A small helical binder on an ANTAR domain protein, one variant at a time

The surface covered by our binder was mostly helix: two stretches of the target lay side by side, with a short loop at the end of one. It was a mixed surface, greasy in the middle with charged residues around it. The target was the ANTAR domain-containing protein from Actinomycetes, perhaps only one domain of it; ANTAR domains are best known for binding RNA. The binder was a minibinder of 84 residues folded into three helices. Everything that follows, structures and verdicts alike, is a prediction model's reading of the interface, not a laboratory result.

Target sequence: MSGVVHRMGVFKELDLALGATSDEEKRLRLAVDAATSLVAHCCHAGFTVNDGGTLTTRASSDEVVRVANDLQQELGEGPCLDVMRDQDTLVSPDLQHDERWPRWGPRVHAELGAGSMISVLVHTDAGSYGALSLYAARRVRFESDDVAIAQTLAAHLAMVVAAGRESDQLGRAVHNRTIIGQAQGILMERLDVDAAQAFDYLRRVSSTSNRKLSDVAAEIARTRVLPDATVHQG

Starting binder sequence: DSEIAEIFERLVRAFESFMEEIEENPENASEDDFAVLLEILWLMMVLFERARGDPELREKLRKRVREAIRQYQELRQEVRRRRR

A model of the two together, with the target as the first chain:
């Protein structure tokens, strides 16, 4: 499979057709809106983060999510807290009578009309970022497809938040491979070496300077100046 | 409308093509491959949201998005099983 080249072509076509949507806040908002549209009976959705022990609503379809989070904080119990602490996905078909949240559940049911919910951890290998919560006004038994949708949206939110710290993983991967290839081409021309030797040069500069390979390649591609990889020993 | 439907169909074809590439060599699949699939799914969801003014189109797109998400999750699970 020449998947790298095919992947780059597909990404370019999609980027042209839809325009770049790298705005973190817009992507968070769209994920929340998609949850209310794709999951049957979902009336409210939100993405909540833990900022040093305080629950903060990062995006929500409406104020119901924010109030529900405030109640979790006040009562010290709730699905967002449980998901962020030690679980991946929590589903409640009946918030009013859920024994896991005997104080929070009846309150959100009575005060906000919430009958059921899904809460999904938003995380990467680097850590937990928060929880995606979906609420329905009715007592419903969410289907496996509904849970899969919530989990897929949570995975997307994780990518969005991670990209805000480092890069969009899709755009970063495509960009990095392009930049590395450009740097290899410059090295091949300047040093009269083949592609493998050029790559080895990039790896050595990356290692000896304690810089990411893509950052070294980007500097070479931008400046057309070869870095001093051979001078600094320990 | 018809522009949303056309772009959505292109996304579906891209999704299916990339799914097939992974399925042909699942042992070579990487997390980057699944990130590309996830971004395509996201763009399909964006178009689904934009179809609000056409209930018939919107319901058709909703069904296709849900099916694509199911296919994505099934493939990801299968790839993990094969790598053990």
């Amino acid at each position: 499979m020449s998947g790298v080249v095919h992947r780059m072509g597909v990404f370019k076509e999609l980027d042209l057709a839809l325009g770049a949507t790298s705005d973190e806040e817009k992507r968070l908002r769209l994920a929340v809106d998609a949850a209310t549209s794709l999951v049957a009976h979902c009336c409210h959705a939100g993405f909540t983060v833990n900022d040093g022990g305080t629950l903060t609503t990062r995006a929500s379809s409406d104020e119901v999510v924010r109030v529900a989070n405030d109640l979790q904080q006040e009562l010290g119990e709730g699905p967002c807290l449980d998901v962020m602490r030690d679980q991946d996905t929590l589903v409640s078909p009946d918030l009013q009578h859920d024994e896991r949240w005997p104080r929070w559940g009846p309150r959100v049911h009575a005060e906000l009309g919430a009958g059921s919910m899904i809460s999904v951890l938003v995380h990467t290998d680097a850590g937990s970022y928060g929880a995606l919560s979906l609420y329905a006004a009715r007592r419903v038994r969410f289907e496996s497809d509904d849970v899969a949708i919530a989990q897929t949206l949570a995975a997307h939110l994780a990518m969005v938040v991670a990209a805000g710290r480092e890069s969009d993983q899709l755009g970063r991967a495509v960009h990095n491979r392009t930049i590395i290839g450009q740097a290899q081409g410059i090295l091949m021309e300047r040093l009269d070496v083949d592609a493998a030797q050029a790559f080895d040069y990039l790896r050595r500069v990356s290692s000896t300077s304690n810089r990411k390979l893509s950052d070294v390649a980007a500097e070479i591609a931008r400046t057309r100046v070869l870095p001093d990889a051979t001078v600094h020993q320990g | 409308d018809s522009e949303i439907a056309e772009i959505f169909e292109r996304l579906v074809r891209a999704f299916e093509s990339f799914m097939e590439e992974i399925e042909e060599n699942p042992e070579n699949a990487s997390e980057d491959d699944f990130a590309v699939l996830l971004e395509i799914l996201w763009l399909m969801m964006v178009l689904f949201e934009r179809a609000r003014g056409d209930p018939e189109l919107r319901e058709k797109l909703r069904k296709r998005v849900r099916e694509a998400i199911r296919q994505y999750q099934e493939l990801r699970q299968e790839v993990r099983r094969r790598r053990r």

On the target, the first stretch ran from L18 through R27, L30, A31 and A34 to S37 and L38, and the second from D145 through A148, I149 and T152 to H156 and M159. The binder met them with helices 2 and 3. W42 on helix 2 lay over target residues L30 and A31, while R66 and R70 on helix 3 formed salt bridges with target D146 and D145. Each variant below was built on the running best, which at first was the starting design.

1. The first mutation was V to E at position 65, on helix 3. V65 of the binder had packed against L38 of the target, one nonpolar side chain against another. The V65E variant probably binds the target far worse, so the starting design stayed the running best. The model could not settle on a trustworthy position for E65, so there were no new contacts to read. A likely reason is that a negative charge was a poor partner for a leucine.

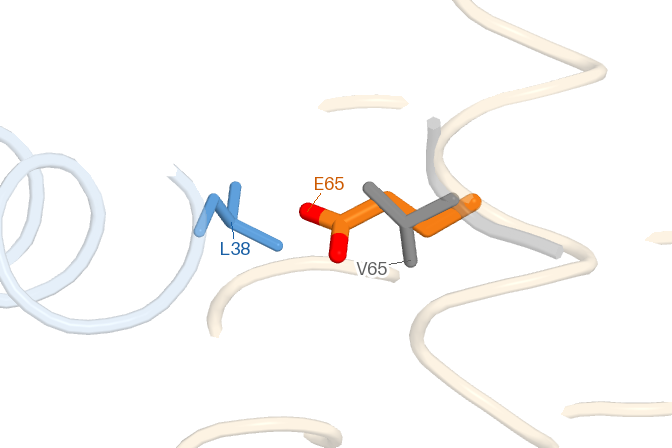
The V65E mutation, laid onto the earlier design's pose, with the old side chain in gray, the new one in orange and target residue L38 in blue. Only one of the repeated predictions is pictured each time, with dashes for its possible hydrogen bonds; a bond that most other predictions lack is treated as absent in the text.

2. Next came E to M at position 49, on helix 2. E49 had made a hydrogen bond to target residue S37. Set against the running best, this variant was predicted to be better, and E49M was carried forward. M49 packed against D33, A34 and S37 of the target. Elsewhere, binder V36 picked up a contact with target F11, and W42 lost its contact with R27. The likely reason is that the mutation removed a negative charge close to the acidic D33 and put a longer nonpolar side chain beside A34.

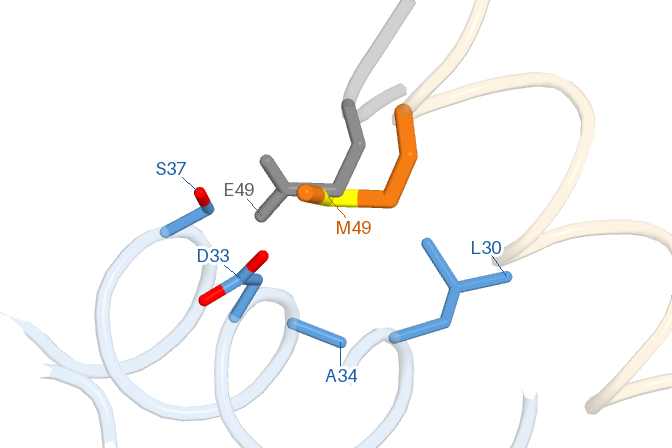
The E49M mutation, with target residues L30, D33, A34 and S37.

3. We then had Y to F at position 72, on helix 3, a mutation that removes only a hydroxyl group. Y72 had made no more than a light contact with target residue T152. If Y72F were tested, it should come out level with the running best, which did not change. F72 touched T152 just as lightly, although the predicted pose as a whole had shifted. Probably the hydroxyl was doing little for binding.

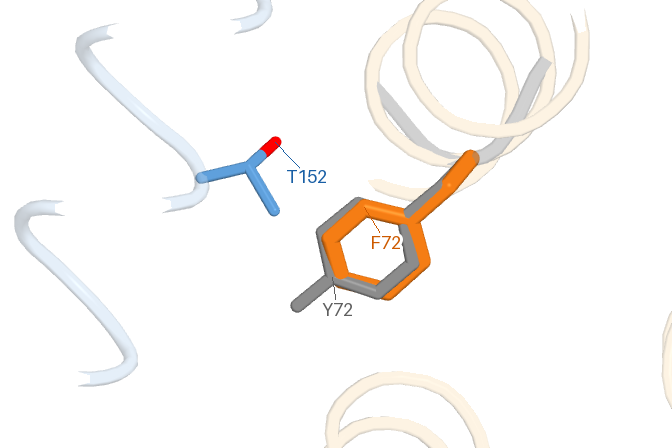
The Y72F mutation, with the old binder laid onto the new pose and target residue T152 drawn.

4. This variant carried two mutations, E to N at position 21 on helix 1 and L to D at position 38 on helix 2. E21 had only grazed target G3, whereas L38 of the binder had packed on A155, H156 and M159. Against the target, the double variant was predicted to perform worse than the running best, and it was dropped. N21 had no lasting contact, and D38 kept just a faint one with M159. The pose moved, and contacts from V36 to F11 and from M49 to S37 disappeared. An acid in place of a leucine beside A155 and M159 is the likelier culprit, but the two mutations were not separated here.

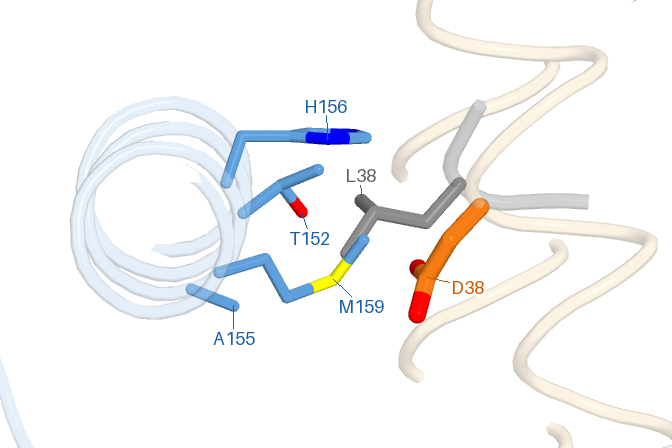
The L38D mutation, with target residues T152, A155, H156 and M159.

5. The fifth mutation was L to M at position 43, on helix 2, where L43 had packed on target residue L14. The predicted effect of L43M on binding was neutral, and the running best stood. M43 reached F11 and L18 as well as L14, yet the wider contact brought no predicted gain. Leucine and methionine are both nonpolar and similar in size, which probably explains why the swap mattered so little.

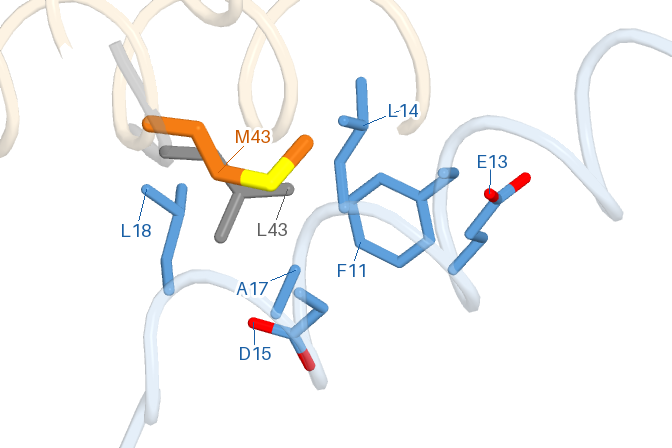
The L43M mutation, with target residues F11, E13, L14, D15, A17 and L18.

6. Now to W42, in the middle of helix 2, changed from W to L. The tryptophan had packed on L30, A31 and H156, touching both stretches of the target. The W42L variant probably binds the target far worse, and it was set aside. L42 kept H156 but lost L30 and A31. Two neighboring contacts went too, V36 with F11 and M49 with S37. Leucine is much smaller than tryptophan, so it probably could not cover the same area.

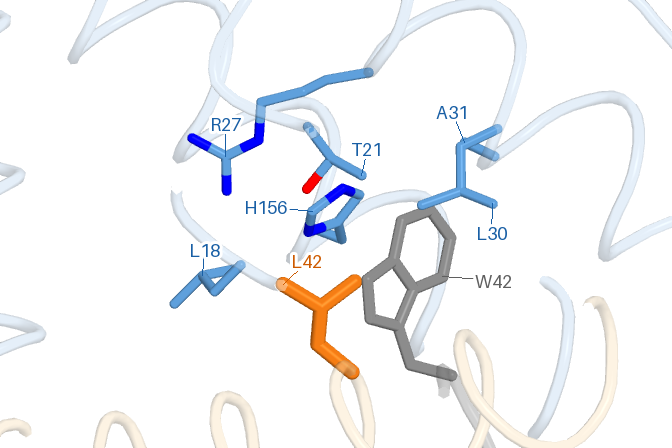
The W42L mutation, with target residues L18, T21, R27, L30, A31 and H156.

7. Two mutations arrived together here, M to I at position 45 on helix 2 and I to V at position 69 on helix 3. M45 had packed on target residues L38 and L153, and I69 on A148, I149 and T152. Set against the running best, the pair was predicted to be better, so both M45I and I69V were carried forward alongside E49M. I45 kept L38 but not L153, while V69 held the same three residues as before. The contacts do not explain the gain, and we cannot say which mutation deserves the credit.

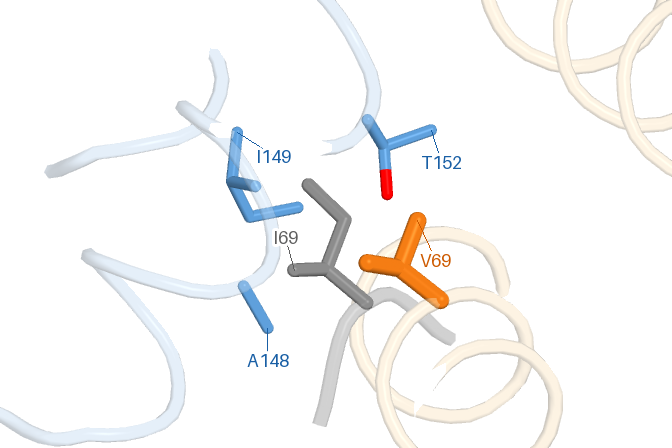
The I69V mutation, with target residues A148, I149 and T152.

8. E to S at position 39, on helix 2, was next. In the starting design E39 had formed a salt bridge with target residue R27, but in the running best it merely brushed H156 and M159. If E39S were tested, it should come out level with the running best, which was kept. S39 still skimmed M159 and no longer met H156. With so little contact to lose, a small polar side chain probably served as well as the larger acid.

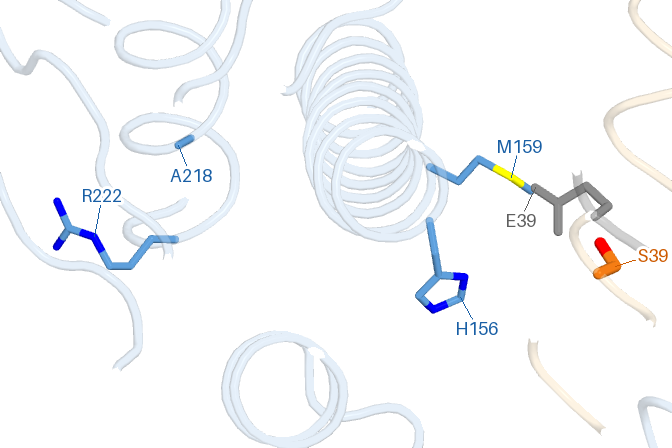
The E39S mutation, with target residues H156, M159, A218 and R222.

9. The same E to S at position 39 returned, now joined by R to F at position 58 on helix 3. E39 had its light contacts with H156 and M159, and R58 made a hydrogen bond to target S37. Against the target, this variant was predicted to perform on par with the running best, so nothing was carried forward. S39 grazed M159 and F58 grazed S37. M49 no longer packed on S37, and R62 lost its hydrogen bond to the backbone of L38. On contacts alone we might have expected a penalty, and they do not show why none was predicted.

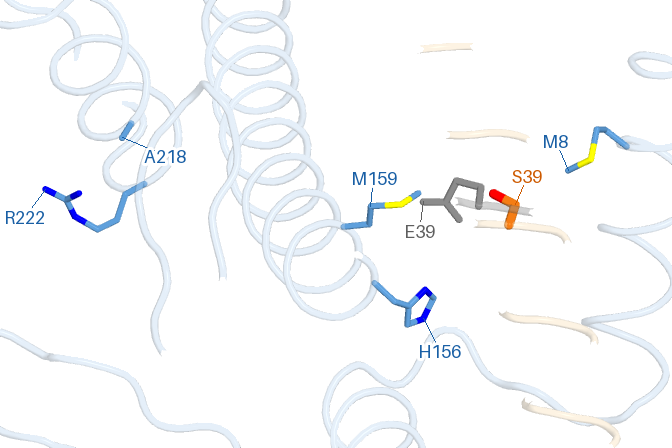
The E39S mutation in the variant that also carries R58F, with target residues M8, H156, M159, A218 and R222.

10. Y to F at position 72 came back, this time on the improved running best. As before, Y72 only skimmed target T152. The predicted effect of Y72F on binding was neutral again, and the tyrosine stayed. F72 made the same slight contact with T152. Two backgrounds had now given the same answer, which fits a hydroxyl group that contributes little.

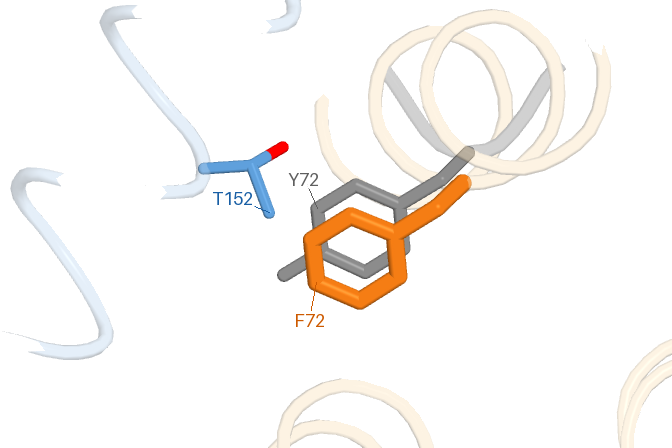
The Y72F mutation on the later background, with target residue T152.

11. Here Y72F was paired with D to E at position 32, near the start of helix 2. D32 had no steady contact with the target, and Y72 had its light one with T152. The D32E, Y72F variant probably binds the target about equally well, and the running best remained. E32 found no lasting partner either, and F72 again just grazed T152. D32E keeps the negative charge and adds a little length, a small change at a site that was not holding the target.

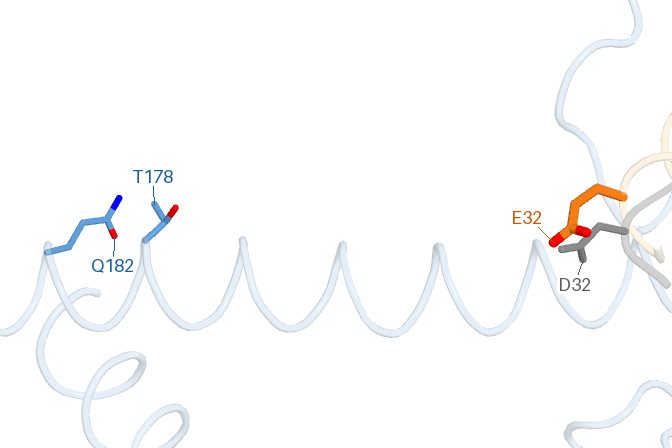
The D32E mutation, with target residues T178 and Q182.

12. We came back to position 42 with W to Q. W42 was packing on L30, A31 and H156, and it also made a hydrogen bond to H156. Set against the running best, W42Q was predicted to be worse, and the tryptophan was kept. Q42 gained a hydrogen bond to target R27 and still packed on H156, but its contacts with L30 and A31 were gone. The new polar contact probably did not make up for the lost aromatic surface over those two nonpolar residues.

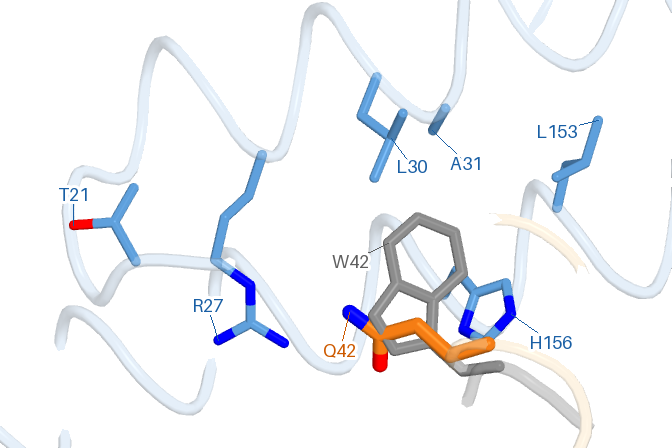
The W42Q mutation, with target residues T21, R27, L30, A31, L153 and H156.

13. This variant combined A to E at position 35 with L to A at position 43, both on helix 2. A35 had lightly touched M159, and L43 had lightly touched L18. If the pair were tested, it should come out level with the running best, which did not change. E35 and A43 packed more firmly on those same residues. R10 and L11 of the binder also gained contact with target E13, and W42 with L18. None of this registered as a gain, perhaps because these contacts lie toward the rim, though two opposing effects could also have canceled.

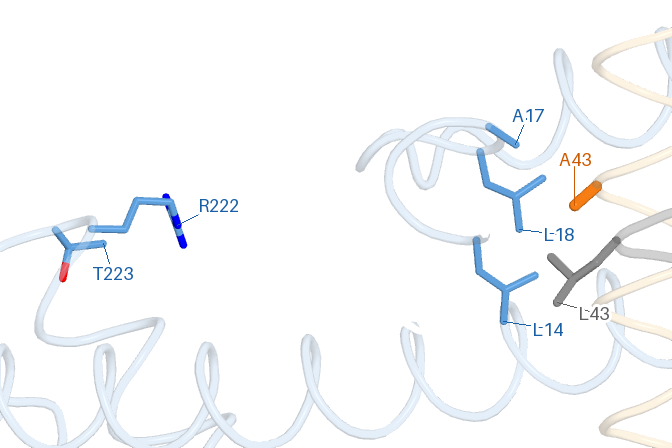
The L43A mutation, with target residues L14, A17, L18, R222 and T223.

14. A to E at position 35 was then paired with D to E at position 32. D32 had no steady contact, and A35 had its faint one with M159. Against the target, the variant was predicted to perform on par with the running best, so neither mutation was kept. E32 remained without a partner, and E35 only brushed M159. Both sites probably sit too loosely against the target for these changes to matter.

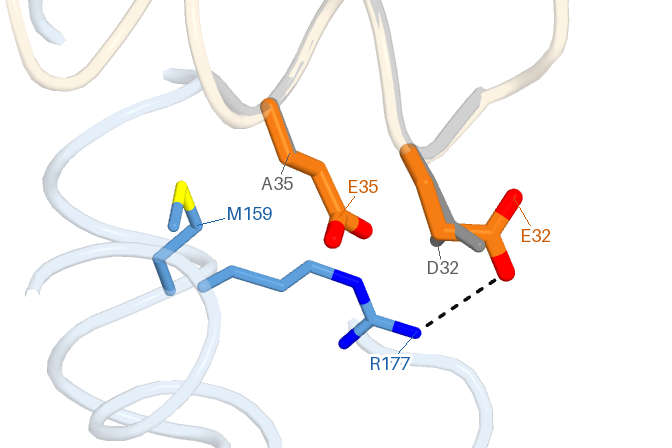
The D32E and A35E mutations, with the old binder laid onto the new pose and target residues M159 and R177 drawn.

15. V to A at position 46, on helix 2, trimmed a side chain that had only grazed target L30. The predicted effect of V46A on binding was neutral, and the valine stayed. A46 packed on L18 instead, and binder R10 gained a contact with V10 of the target. The old side chain had little contact to give up, which probably explains the even result.

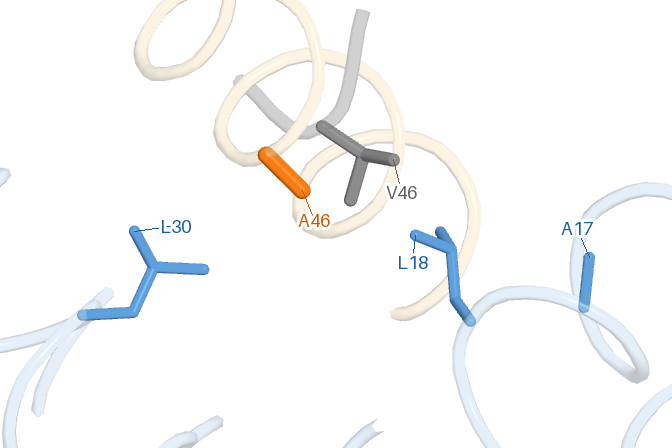
The V46A mutation, with target residues A17, L18 and L30.

16. Another V to A followed, at position 36 on helix 2. V36 had touched F11 in some earlier poses, but in the running best it had no steady contact. The V36A variant probably binds the target about equally well, and it was not carried forward. A36 had no steady contact either. Trimming a side chain that was not holding the target would be expected to change little.

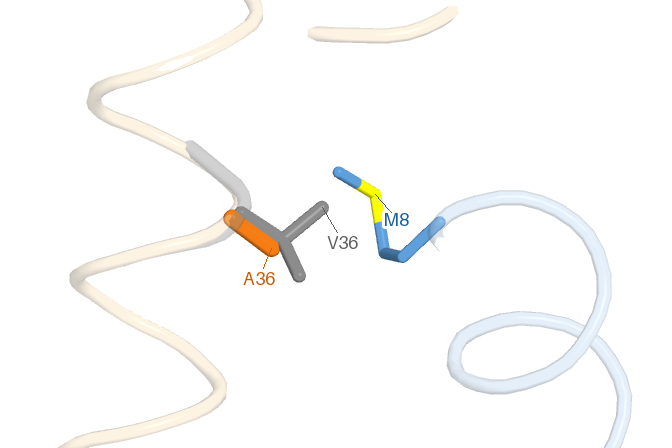
The V36A mutation, with the old binder laid onto the new pose and target residue M8 drawn.

17. Two mutations near target residues S37 and L38 came next: F to M at position 48 on helix 2, and R to Q at position 62 on helix 3. F48 had packed on both residues. R62 had packed on L38 and made hydrogen bonds to the backbone of both. Set against the running best, the pair was predicted to be worse, and it was dropped. M48 kept only L38, while Q62 still packed on L38 but held only the backbone of S37. Losing the aromatic ring, the arginine or both may be to blame; the pair does not tell us which.

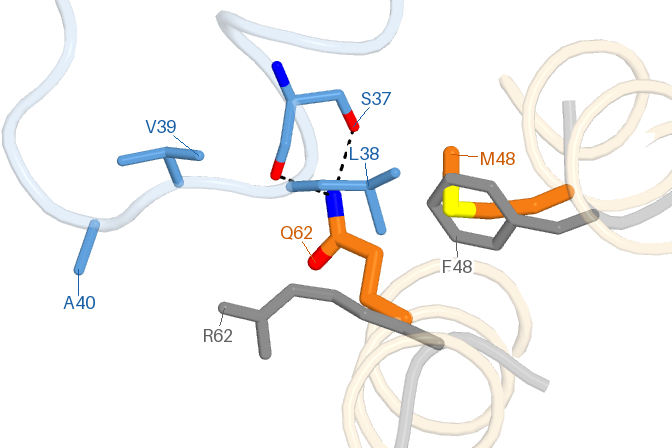
The F48M and R62Q mutations, with target residues S37, L38, V39 and A40.

18. The last mutation was E to Q at position 21, on helix 1, where E21 had no steady contact with the target. If E21Q were tested, it should come out level with the running best, so the glutamate stayed. Q21 lightly touched target R7. Removing a charge from a site that was not engaged probably cost nothing, and the new touch was too slight to help.

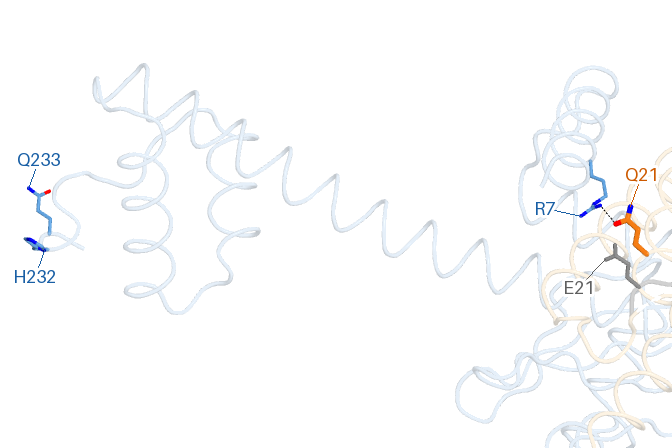
The E21Q mutation, with target residues R7, H232 and Q233.

The overall best was therefore the starting design with three mutations, E49M, M45I and I69V. It was predicted to bind far better than the start, with a confidently placed interface.

Final binder sequence: DSEIAEIFERLVRAFESFMEEIEENPENASEDDFAVLLEILWLMIVLFMRARGDPELREKLRKRVREAVRQYQELRQEVRRRRR

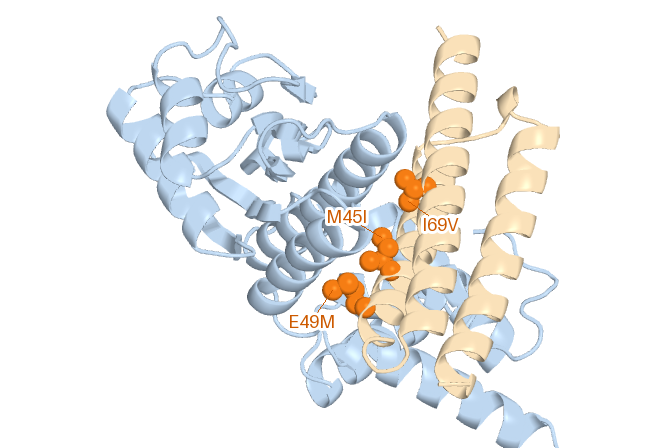
The whole final complex, with the target in pale blue, the binder in pale orange and the side chains that differ from the start as orange spheres.

So what does this target want from a binder? The predictions favor a large aromatic side chain at position 42, lying over target residues L30, A31 and H156. Leucine and glutamine both fell short there, so neither a smaller nonpolar side chain nor a polar one is a good substitute. They favor a nonpolar side chain at position 65, facing L38, where an acid did badly. Methionine suited position 49, next to D33, A34 and S37, better than glutamate did.

Other lessons carry more doubt. Isoleucine at 45 and valine at 69 did well together, but their shares are unknown. Leucine at 38 looks worth keeping beside A155 and M159, and so do F48 and R62 around S37 and L38, though those sites were tested only in pairs. R66 and R70, opposite the acidic D146 and D145, and Q73, bonded to T152, make sensible contacts but were never varied.

Positions 21, 32, 35, 36, 39, 43, 46 and 72 mostly had slight contacts, and the predictions allowed some freedom there; even R58 gave way to phenylalanine without a predicted loss. The main thing to avoid is an acid against the greasy center. New contacts at the edge are no promise of tighter binding either, since several variants gained them and were still predicted to be only level.